# Editing a nanobody against holo-[acyl-carrier-protein] synthase

The starting design is a 114-residue nanobody that sits against a helix and the neighbouring loops of bacterial holo-[acyl-carrier-protein] synthase. All structures and effects on binding described here are computed predictions, not laboratory measurements.

Target sequence: MSNRVGIDFVHTGRIRDLVSASSSAELRRIWTDRELEECDGRLDSLAGRWAAKEAVLKCLRSGIVEHPLTNIEVLKSPLDGSPHLRLHRSTLYFSLLQELSRWTISISHDIGIAIAISVVEESTHTNPHRPKSQDALRRR

Starting nanobody: QVQLVETGGGLVQPGGSLRLSCTASGFAVKDNSMTWYRQAPGKQRELVAVIDVIEDETNYTDSVRGRFTISRDNTKNMVYLQMNSLKPEDTAVYYCNVEQSDSWGQGTQVTVSS

In silico complex, binder last:
């Protein structure tokens, strides 16, 4: 079992410029309706979601495969308000084929910058009811 | 507690059909992407199908595309796998799951044999 890590940052000034220069349809290519509603126009929140999407993209290691940013949805957990990830459509399918699971997202922002980190576990192919042996761990 | 119970497996001849059912508890099927996996003896578990929470968009592994259909009934909290034109290579234990869960049911055995 191994982990993939992605990190990225976004300047909120770039988000301000983008929002002021873009139609509603253009913004919806980046953020889902739920993300826009949760962020409620706050530029640091929008920047944080974008940074998280970019961090997730780095974990996907897609090569030439493109993932629309709206396939990578970052919402607040109702339990504790922490960011949680939902993957959609072809991006979800791509992640499942690679056996990526247990995504962890953290977002922080301060003075004009949002930073996000994404961590995901990459599972080895195993029987779902069969525990890993010590020999299997040594080989991987 | 997430629980998943698979039913509907059995012995069927090549070319036959089966419909698998997955009863979910501890979470709402309507709010989650759902999957079917299968594991043949001596092989690793493989993804078969996924149904996304958004617009019920589906994807399938190439070996079953056009023959299998994943669907769900949100009012019964159930997921289905309709399997048509079954082949001997479809013989496996079938499992449903919810994305990001390590909870697995016992599965349901599908055997395709003359």
């Amino acid at each position: 079992m191994s982990n993939r890590v992605g990190i990225d940052f976004v300047h909120t000034g770039r988000i301000r410029d983008l929002v002021s220069a873009s139609s509603s349809a253009e913004l919806r290519r980046i953020w889902t309706d739920r993300e826009l509603e949760e962020c409620d126009g706050r530029l640091d929140s929008l920047a944080g979601r974008w940074a998280a999407k970019e961090a997730v993209l780095k974990c996907l290691r897609s090569g030439i495969v493109e993932h629309p940013l709206t396939n990578i949805e970052v919402l607040k957990s109702p339990l504790d308000g922490s960011p949680h990830l939902r993957l959609h459509r072809s991006t979800l399918y791509f992640s499942l084929l690679q056996e990526l699971s247990r995504w962890t997202i953290s977002i922080s922002h301060d003075i004009g910058i949002a930073i996000a980190i994404s961590v995901v576990e990459e599972s080895t192919h195993t029987n779902p009811h069969r525990p890993k042996s010590q020999d299997a761990l040594r080989r991987r | 507690q997430v629980q998943l119970v698979e039913t509907g497996g059995g012995l069927v001849q090549p070319g036959g059909s089966l419909r698998l059912s997955c009863t979910a508890s501890g979470f709402a099927v309507k709010d989650n992407s759902m999957t079917w996996y299968r594991q043949a003896p001596g092989k690793q578990r493989e993804l078969v199908a996924v149904i996304d929470v958004i617009e019920d968009e589906t994807n399938y592994t190439d070996s079953v595309r056009g023959r299998f259909t994943i669907s769900r009934d949100n009012t019964k909290n159930m997921v289905y796998l309709q399997m048509n034109s079954l082949k001997p290579e479809d013989t496996a234990v079938y499992y449903c799951n919810v994305e990001q869960s390590d909870s697995w049911g016992q599965g349901t055995q599908v055997t395709v044999s003359s």

Numbering runs sequentially along each chain, not by an antibody scheme, and residues belong to the binder unless marked as the target's.

Leu47, Val50 and Asn59 cover the helix face formed by target Leu92, Tyr93, Leu96 and Leu97. Of the three binding loops, CDR1 meets target Arg86, CDR2 gathers around target His88 and Arg89, and CDR3 reaches target Leu92 and Arg102. Each mutant is built on, and compared with, the best design so far, called the template.

## Ser33→Arg

Q: Ser33 in CDR1 only grazes target Leu87 and Leu92. Would Ser33→Arg hurt the binder's grip?

A: Yes, it is predicted to weaken binding greatly, and the template stays. The mutant cannot be placed reliably on the target. A long, charged side chain probably fits poorly beside two leucines.

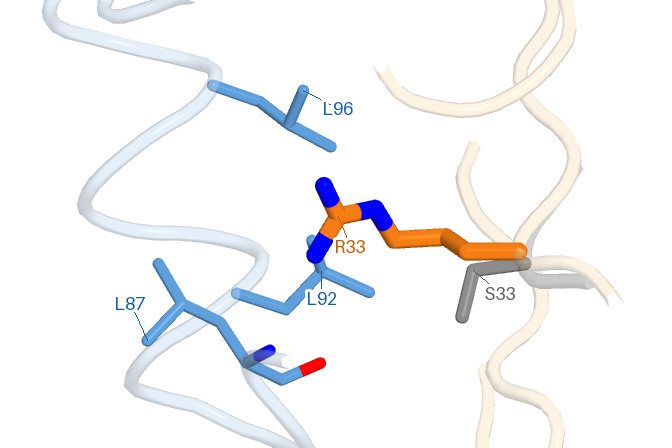
Ser33→Arg laid onto the earlier pose, with the old side chain gray, the new one orange, and target Leu87, Leu92 and Leu96 blue. The close-ups each come from a single predicted structure, whose polar contacts are dashed; the discussion ignores those that don't recur across predictions.

## Ile54→Leu

Q: Ile54 in CDR2 rests against target His88. What would you predict for target engagement after Ile54→Leu?

A: Probably no change in modelled engagement, so Ile54 stays. Leucine touches target His88 and Arg89, and Val53 now meets target Arg86, but these similar hydrophobic side chains seem interchangeable here.

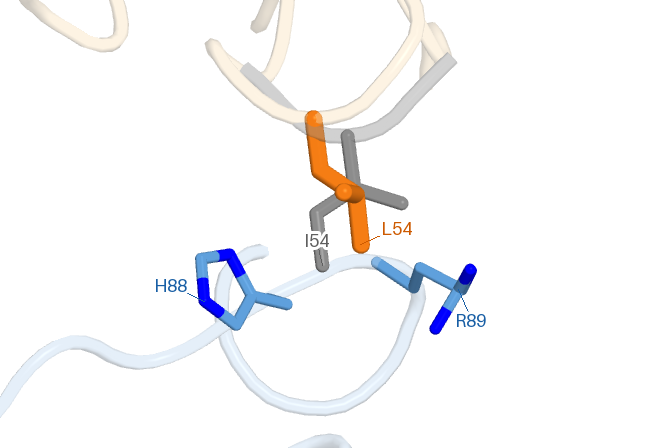
Ile54→Leu beside target His88 and Arg89.

## Asn59→Gly

Q: Asn59 in CDR2 lies against target Tyr93. Does Asn59→Gly leave binding unchanged?

A: No, predicted binding goes down, and the edit is dropped. The binder shifts, and glycine only brushes target Tyr93 and Leu137. Removing the side chain likely takes away support for the tyrosine ring.

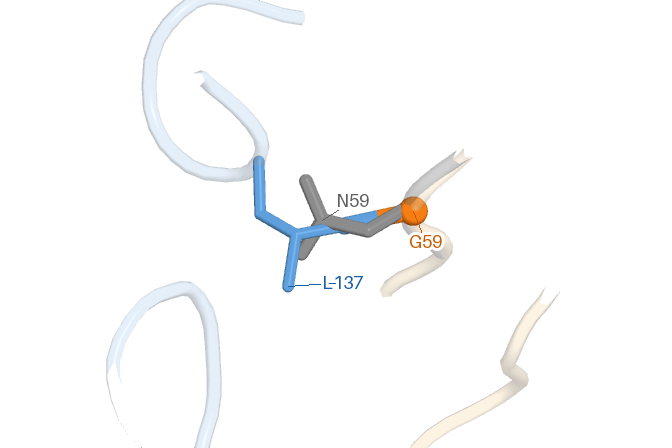
Asn59→Gly near target Leu137, with the old binder laid onto the new pose.

## Val53→Glu and Ile54→Arg

Q: In CDR2, Val53 skims target Arg86 and His88, while Ile54 leans on that histidine. Would ordering Val53→Glu with Ile54→Arg give us a better binder?

A: Yes, a better binder is predicted, and it becomes the template. Glu53 forms salt bridges with target Arg34 and Arg86. Arg54 keeps the histidine contact, pairs with target Glu73 and hydrogen-bonds to the backbone of target Thr70. These pairings apparently outweigh having Glu53 near target Glu73 and Arg54 near target Arg89, though this mutant cannot divide the credit between the edits.

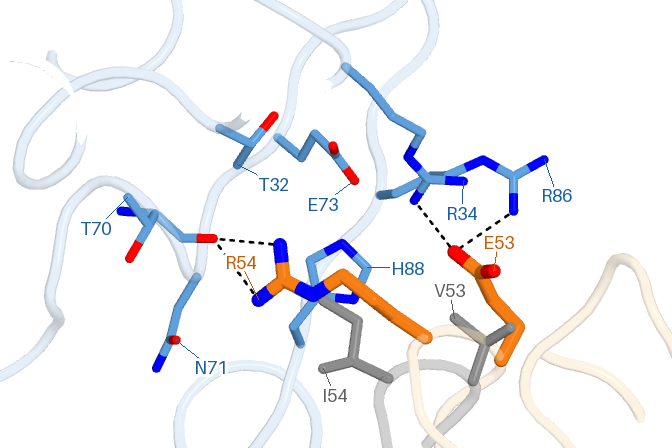
Val53→Glu and Ile54→Arg among target Arg34, Thr70, Glu73, Arg86 and His88.

## Asp31→Tyr and Asn59→Glu

Q: Asp31 in CDR1 hydrogen-bonds through its backbone to target Arg86, and Asn59 touches target Tyr93. Would Asp31→Tyr with Asn59→Glu loosen the grip?

A: Yes, weaker binding is expected, so neither is kept. Tyr31 retains the backbone bond and Glu59 contacts target Arg89, Ser90 and Tyr93. However, the binder moves and Glu55 loses its salt bridge to target Arg89, which may contribute to the loss.

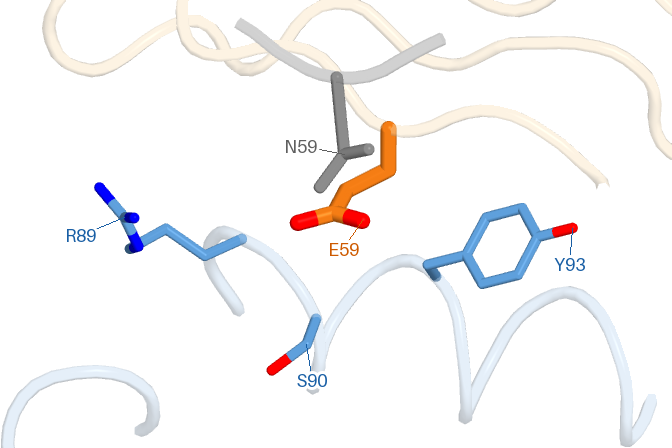
Asn59→Glu with target Arg89, Ser90 and Tyr93.

## Asp31→Thr and Asn59→Gly

Q: The same two residues still meet target Arg86 and Tyr93. What follows for engagement from Asp31→Thr with Asn59→Gly?

A: Much weaker engagement is predicted, and the template stands. Thr31 preserves the backbone bond, but Gly59 hardly reaches target Tyr93 and the binder shifts. Glycine was already unfavourable alone; the contacts do not explain the larger loss here.

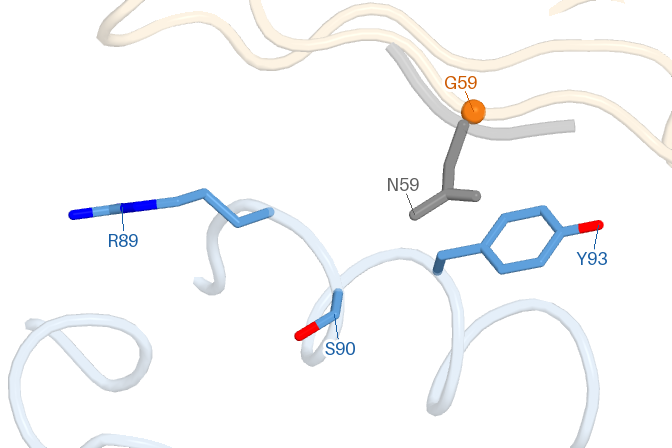
Asn59→Gly with target Arg89, Ser90 and Tyr93.

## Asn32→Tyr and Glu55→Asp

Q: Asn32 in CDR1 has no lasting target contact, while Glu55 in CDR2 forms a salt bridge with target Arg89. Do Asn32→Tyr and Glu55→Asp leave binding unchanged?

A: No, computed binding goes up, and both join the template. Tyr32 also lacks a steady partner, Asp55 keeps the bridge, and Glu53 gains contact with target His88. A shorter acid might hold the bridge more rigidly, or tyrosine might steady its loop, but the contacts settle neither idea.

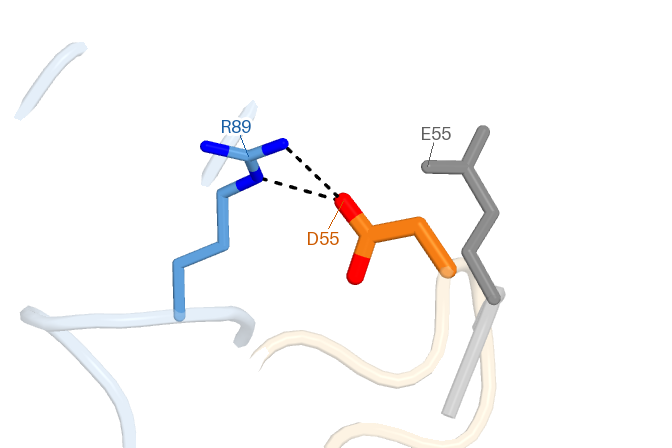
Glu55→Asp beside target Arg89.

## Val50→Ala and Asp102→Tyr

Q: Val50 in CDR2 nestles against target Leu92, Tyr93 and Leu96, and Asp102 in CDR3 pairs with target Arg102. Would Val50→Ala with Asp102→Tyr be a better binder to order?

A: No, a far worse one is predicted, and both are discarded. Ala50 loses both leucines, while Tyr102 trades the salt bridge for contacts with target Ser101, Arg102 and Gln134. The binder moves, and the Tyr60 backbone loses its hydrogen bond to target Tyr93. Lost hydrophobic cover, lost charge pairing or both could be responsible.

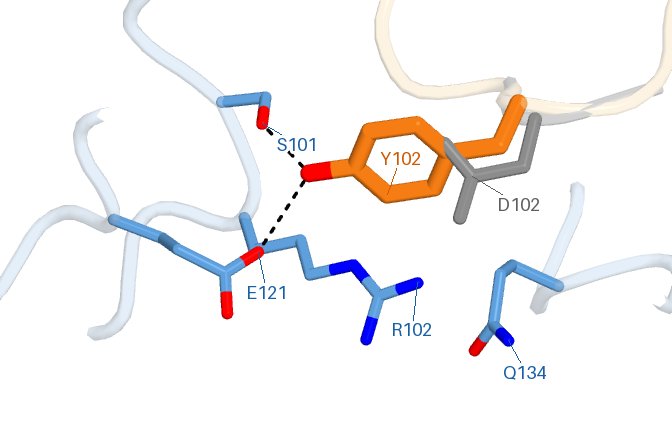
Asp102→Tyr near target Ser101, Arg102, Glu121 and Gln134, with the old binder laid onto the new pose.

## Glu99→Trp

Q: In the current template, Glu99 of CDR3 makes no consistent contact with the target. Would Glu99→Trp hurt the grip?

A: No, it is predicted to improve it, and this mutant becomes the template. Trp99 lies against target Leu85, Arg86, Leu87, Leu92 and Trp103. Thr35 now meets target Leu96, and Gln100 hydrogen-bonds to the backbone of target Arg102 and Trp103, although Glu53 leaves target His88. The broad ring probably fills a largely hydrophobic patch that offered little to an acid.

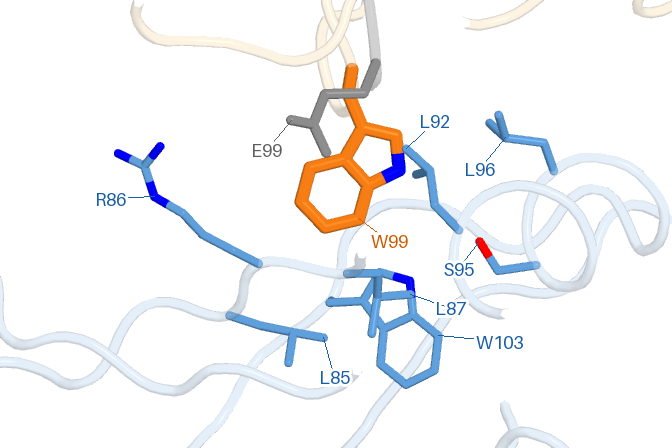
Glu99→Trp among target Leu85, Arg86, Leu87, Leu92 and Trp103.

## Asp102→Glu

Q: Asp102 forms a salt bridge with target Arg102. What consequence for engagement do you expect from Asp102→Glu?

A: Probably none, by prediction, so Asp102 remains. Glutamate keeps the bridge and adds some packing against the arginine, whose flexibility likely accommodates either length of acid.

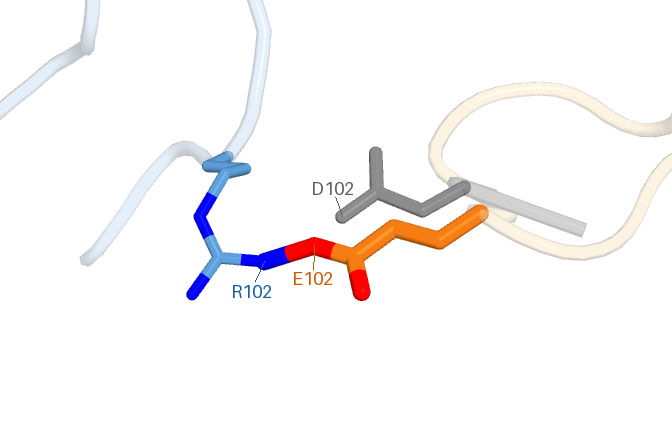
Asp102→Glu beside target Arg102.

## Arg54→Ile

Q: Arg54 bonds to the backbone of target Thr70 and rests on target His88, close to the like charge of target Arg89. Is binding unchanged by the reversal Arg54→Ile?

A: No, modelled binding falls, so arginine stays. Isoleucine holds only the histidine contact and the binder shifts. Removing the repulsion and gaining a bridge from Glu57 to target Arg89 do not compensate, which suggests that the backbone bond matters.

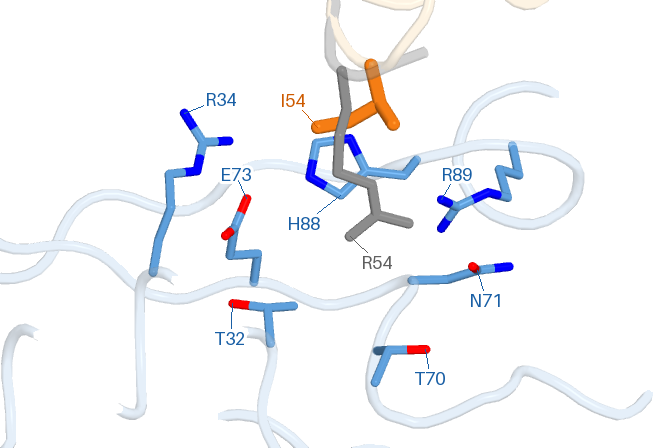
Arg54→Ile with target Thr70, Glu73, His88 and Arg89.

## Gln100→Ile

Q: Gln100 in CDR3 hydrogen-bonds to the backbone of target Arg102 and Trp103 and lies against that tryptophan. Would ordering Gln100→Ile improve on what we have?

A: No, we should expect a worse binder, and Gln100 is retained. The binder repositions, leaving isoleucine in faint contact with target Leu137. The likely cause is that a hydrocarbon side chain cannot replace the amide's hydrogen bonds.

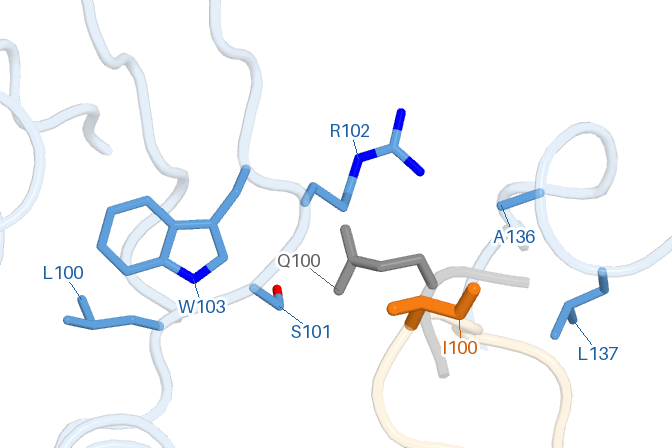
Gln100→Ile near target Arg102, Trp103 and Leu137.

## Glu53→Val and Glu57→Tyr

Q: In CDR2, Glu53 bridges to target Arg34 and Arg86 near target Glu73, and Glu57 touches target Arg89. Would Glu53→Val with Glu57→Tyr weaken the hold?

A: No, predicted binding holds steady, and the template is kept. Val53 gives up both bridges and Asp31 loses its bond to target Arg86. Meanwhile Tyr57 lies along target Arg89 and Ser90, bonding to the serine's backbone. Gains may offset losses, or the bridges may be worth little with another acid nearby.

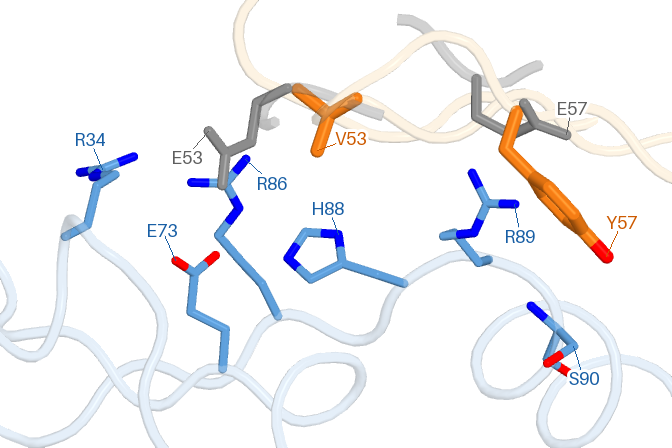
Glu53→Val and Glu57→Tyr with target Arg34, Glu73, Arg86, Arg89 and Ser90.

## Val50→Arg and Arg54→Ile

Q: Val50 covers target Leu92 and Leu96, and Arg54 engages target Thr70 and His88. How should engagement respond to Val50→Arg with Arg54→Ile?

A: It is predicted to become far weaker, and neither edit survives. No dependable bound arrangement emerges. Ile54 was costly alone, and forcing a charge against the leucines probably adds to the damage.

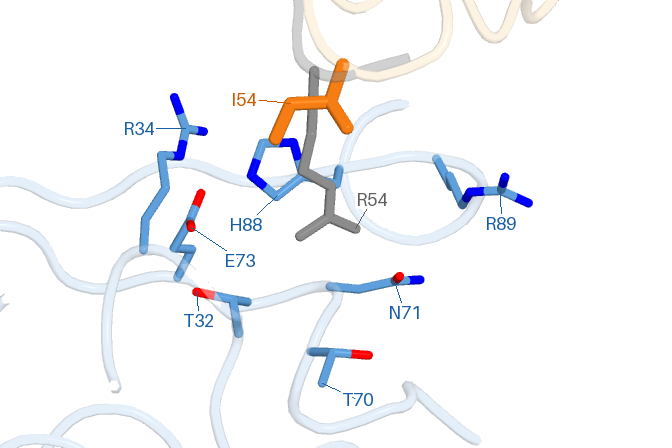
Arg54→Ile laid onto the earlier pose, near target Thr70, Glu73, His88 and Arg89.

## Val50→Gly and Arg54→Lys

Q: With Val50 still on the target's leucines and Arg54 bonded to target Thr70, do Val50→Gly and Arg54→Lys leave binding as it is?

A: No, computed binding drops sharply, and the template remains. Gly50 has no stable target contact, and Lys54 keeps only target His88. New links from Glu57 to target Arg89 and from Trp99 to the backbone of target Leu85 apparently cannot replace the lost packing and hydrogen bond.

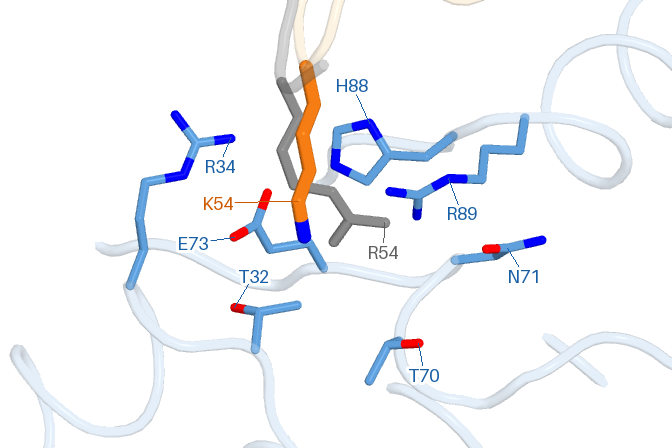
Arg54→Lys with target Thr70, Glu73, His88 and Arg89.

## Arg54→Lys

Q: Arg54 contacts target Thr70 and His88. Would ordering Arg54→Lys alone give us a better binder?

A: No, the prediction is a worse binder, so Arg54 stays. Lysine keeps the charge and the histidine contact but misses the backbone of target Thr70. Arginine's reach and hydrogen-bonding geometry therefore seem important. The milder loss here also suggests that Gly50 did harm in the previous mutant.

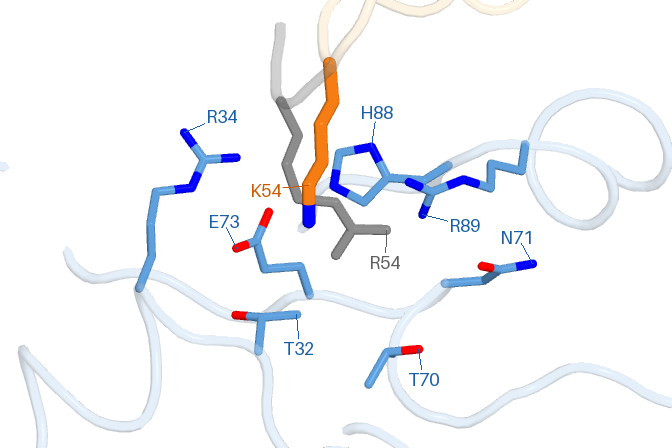
Arg54→Lys near target Thr70, His88 and Arg89.

## Gln100→Leu

Q: Gln100 holds the backbone of target Arg102 and Trp103. Would Gln100→Leu hurt the binder's grip?

A: Yes, modelled binding weakens, and the edit is set aside. Leucine only skims target Leu85, Arg102, Trp103 and Leu137. As with isoleucine, the missing hydrogen bonds are the likely cause, despite a new bridge from Glu57 to target Arg89.

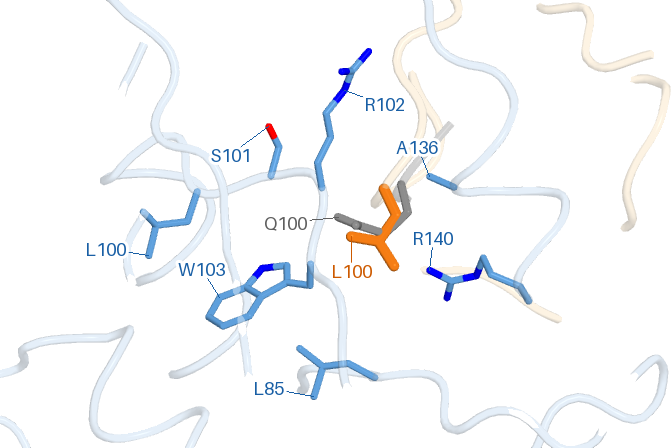
Gln100→Leu near target Leu85, Arg102 and Trp103.

## Asp31→Asn

Q: Asp31 bonds through its backbone to target Arg86. What do you predict for engagement with Asp31→Asn?

A: No real change is expected, and Asp31 stays. Asparagine makes the same bond, as tyrosine and threonine did, presumably because it does not involve the side chain.

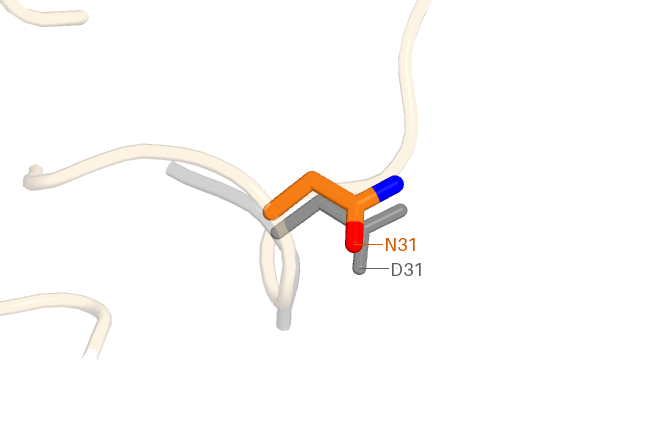
Asp31→Asn, with no target residue close enough to be drawn.

## The resulting design and what the target wants

The best design carries Asn32→Tyr, Val53→Glu, Ile54→Arg, Glu55→Asp and Glu99→Trp. It is predicted to bind far better than the start, with a confidently modelled interface.

Final nanobody: QVQLVETGGGLVQPGGSLRLSCTASGFAVKDYSMTWYRQAPGKQRELVAVIDERDDETNYTDSVRGRFTISRDNTKNMVYLQMNSLKPEDTAVYYCNVWQSDSWGQGTQVTVSS

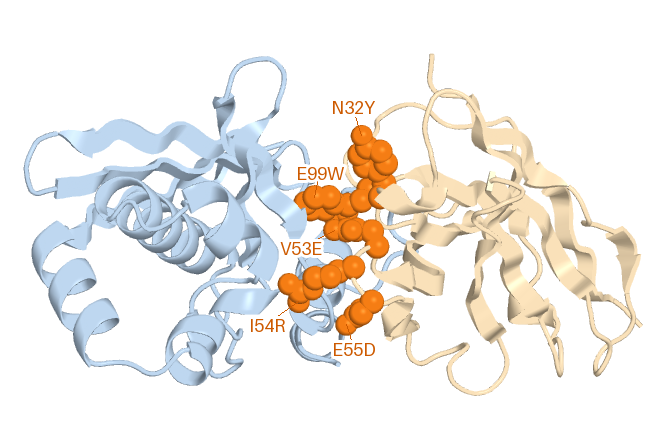
The whole final complex, with the target pale blue, the binder pale orange and the side chains that differ from the start as orange spheres.

The predictions favor a hydrophobic centre: tryptophan at 99 against target Leu85, Leu87, Leu92 and Trp103, and valine at 50 on target Leu92 and Leu96. Val50 was only edited alongside other residues, so its case is less direct.

Around that centre, they favor side chains that hydrogen-bond to the target's backbone, namely arginine at 54 and glutamine at 100, along with asparagine at 59 against target Tyr93. Acids at 55 and 102 pair with target Arg89 and Arg102. There is some latitude: Asn31, Glu102, and Val53 together with Tyr57 all leave predicted binding about level.

The predictions disfavor arginine at 33 or 50 beside the target's leucines, smaller residues at 50, glycine at 59, and isoleucine or leucine at 100. At 54, even lysine falls short, so matching the charge appears insufficient without the hydrogen bond.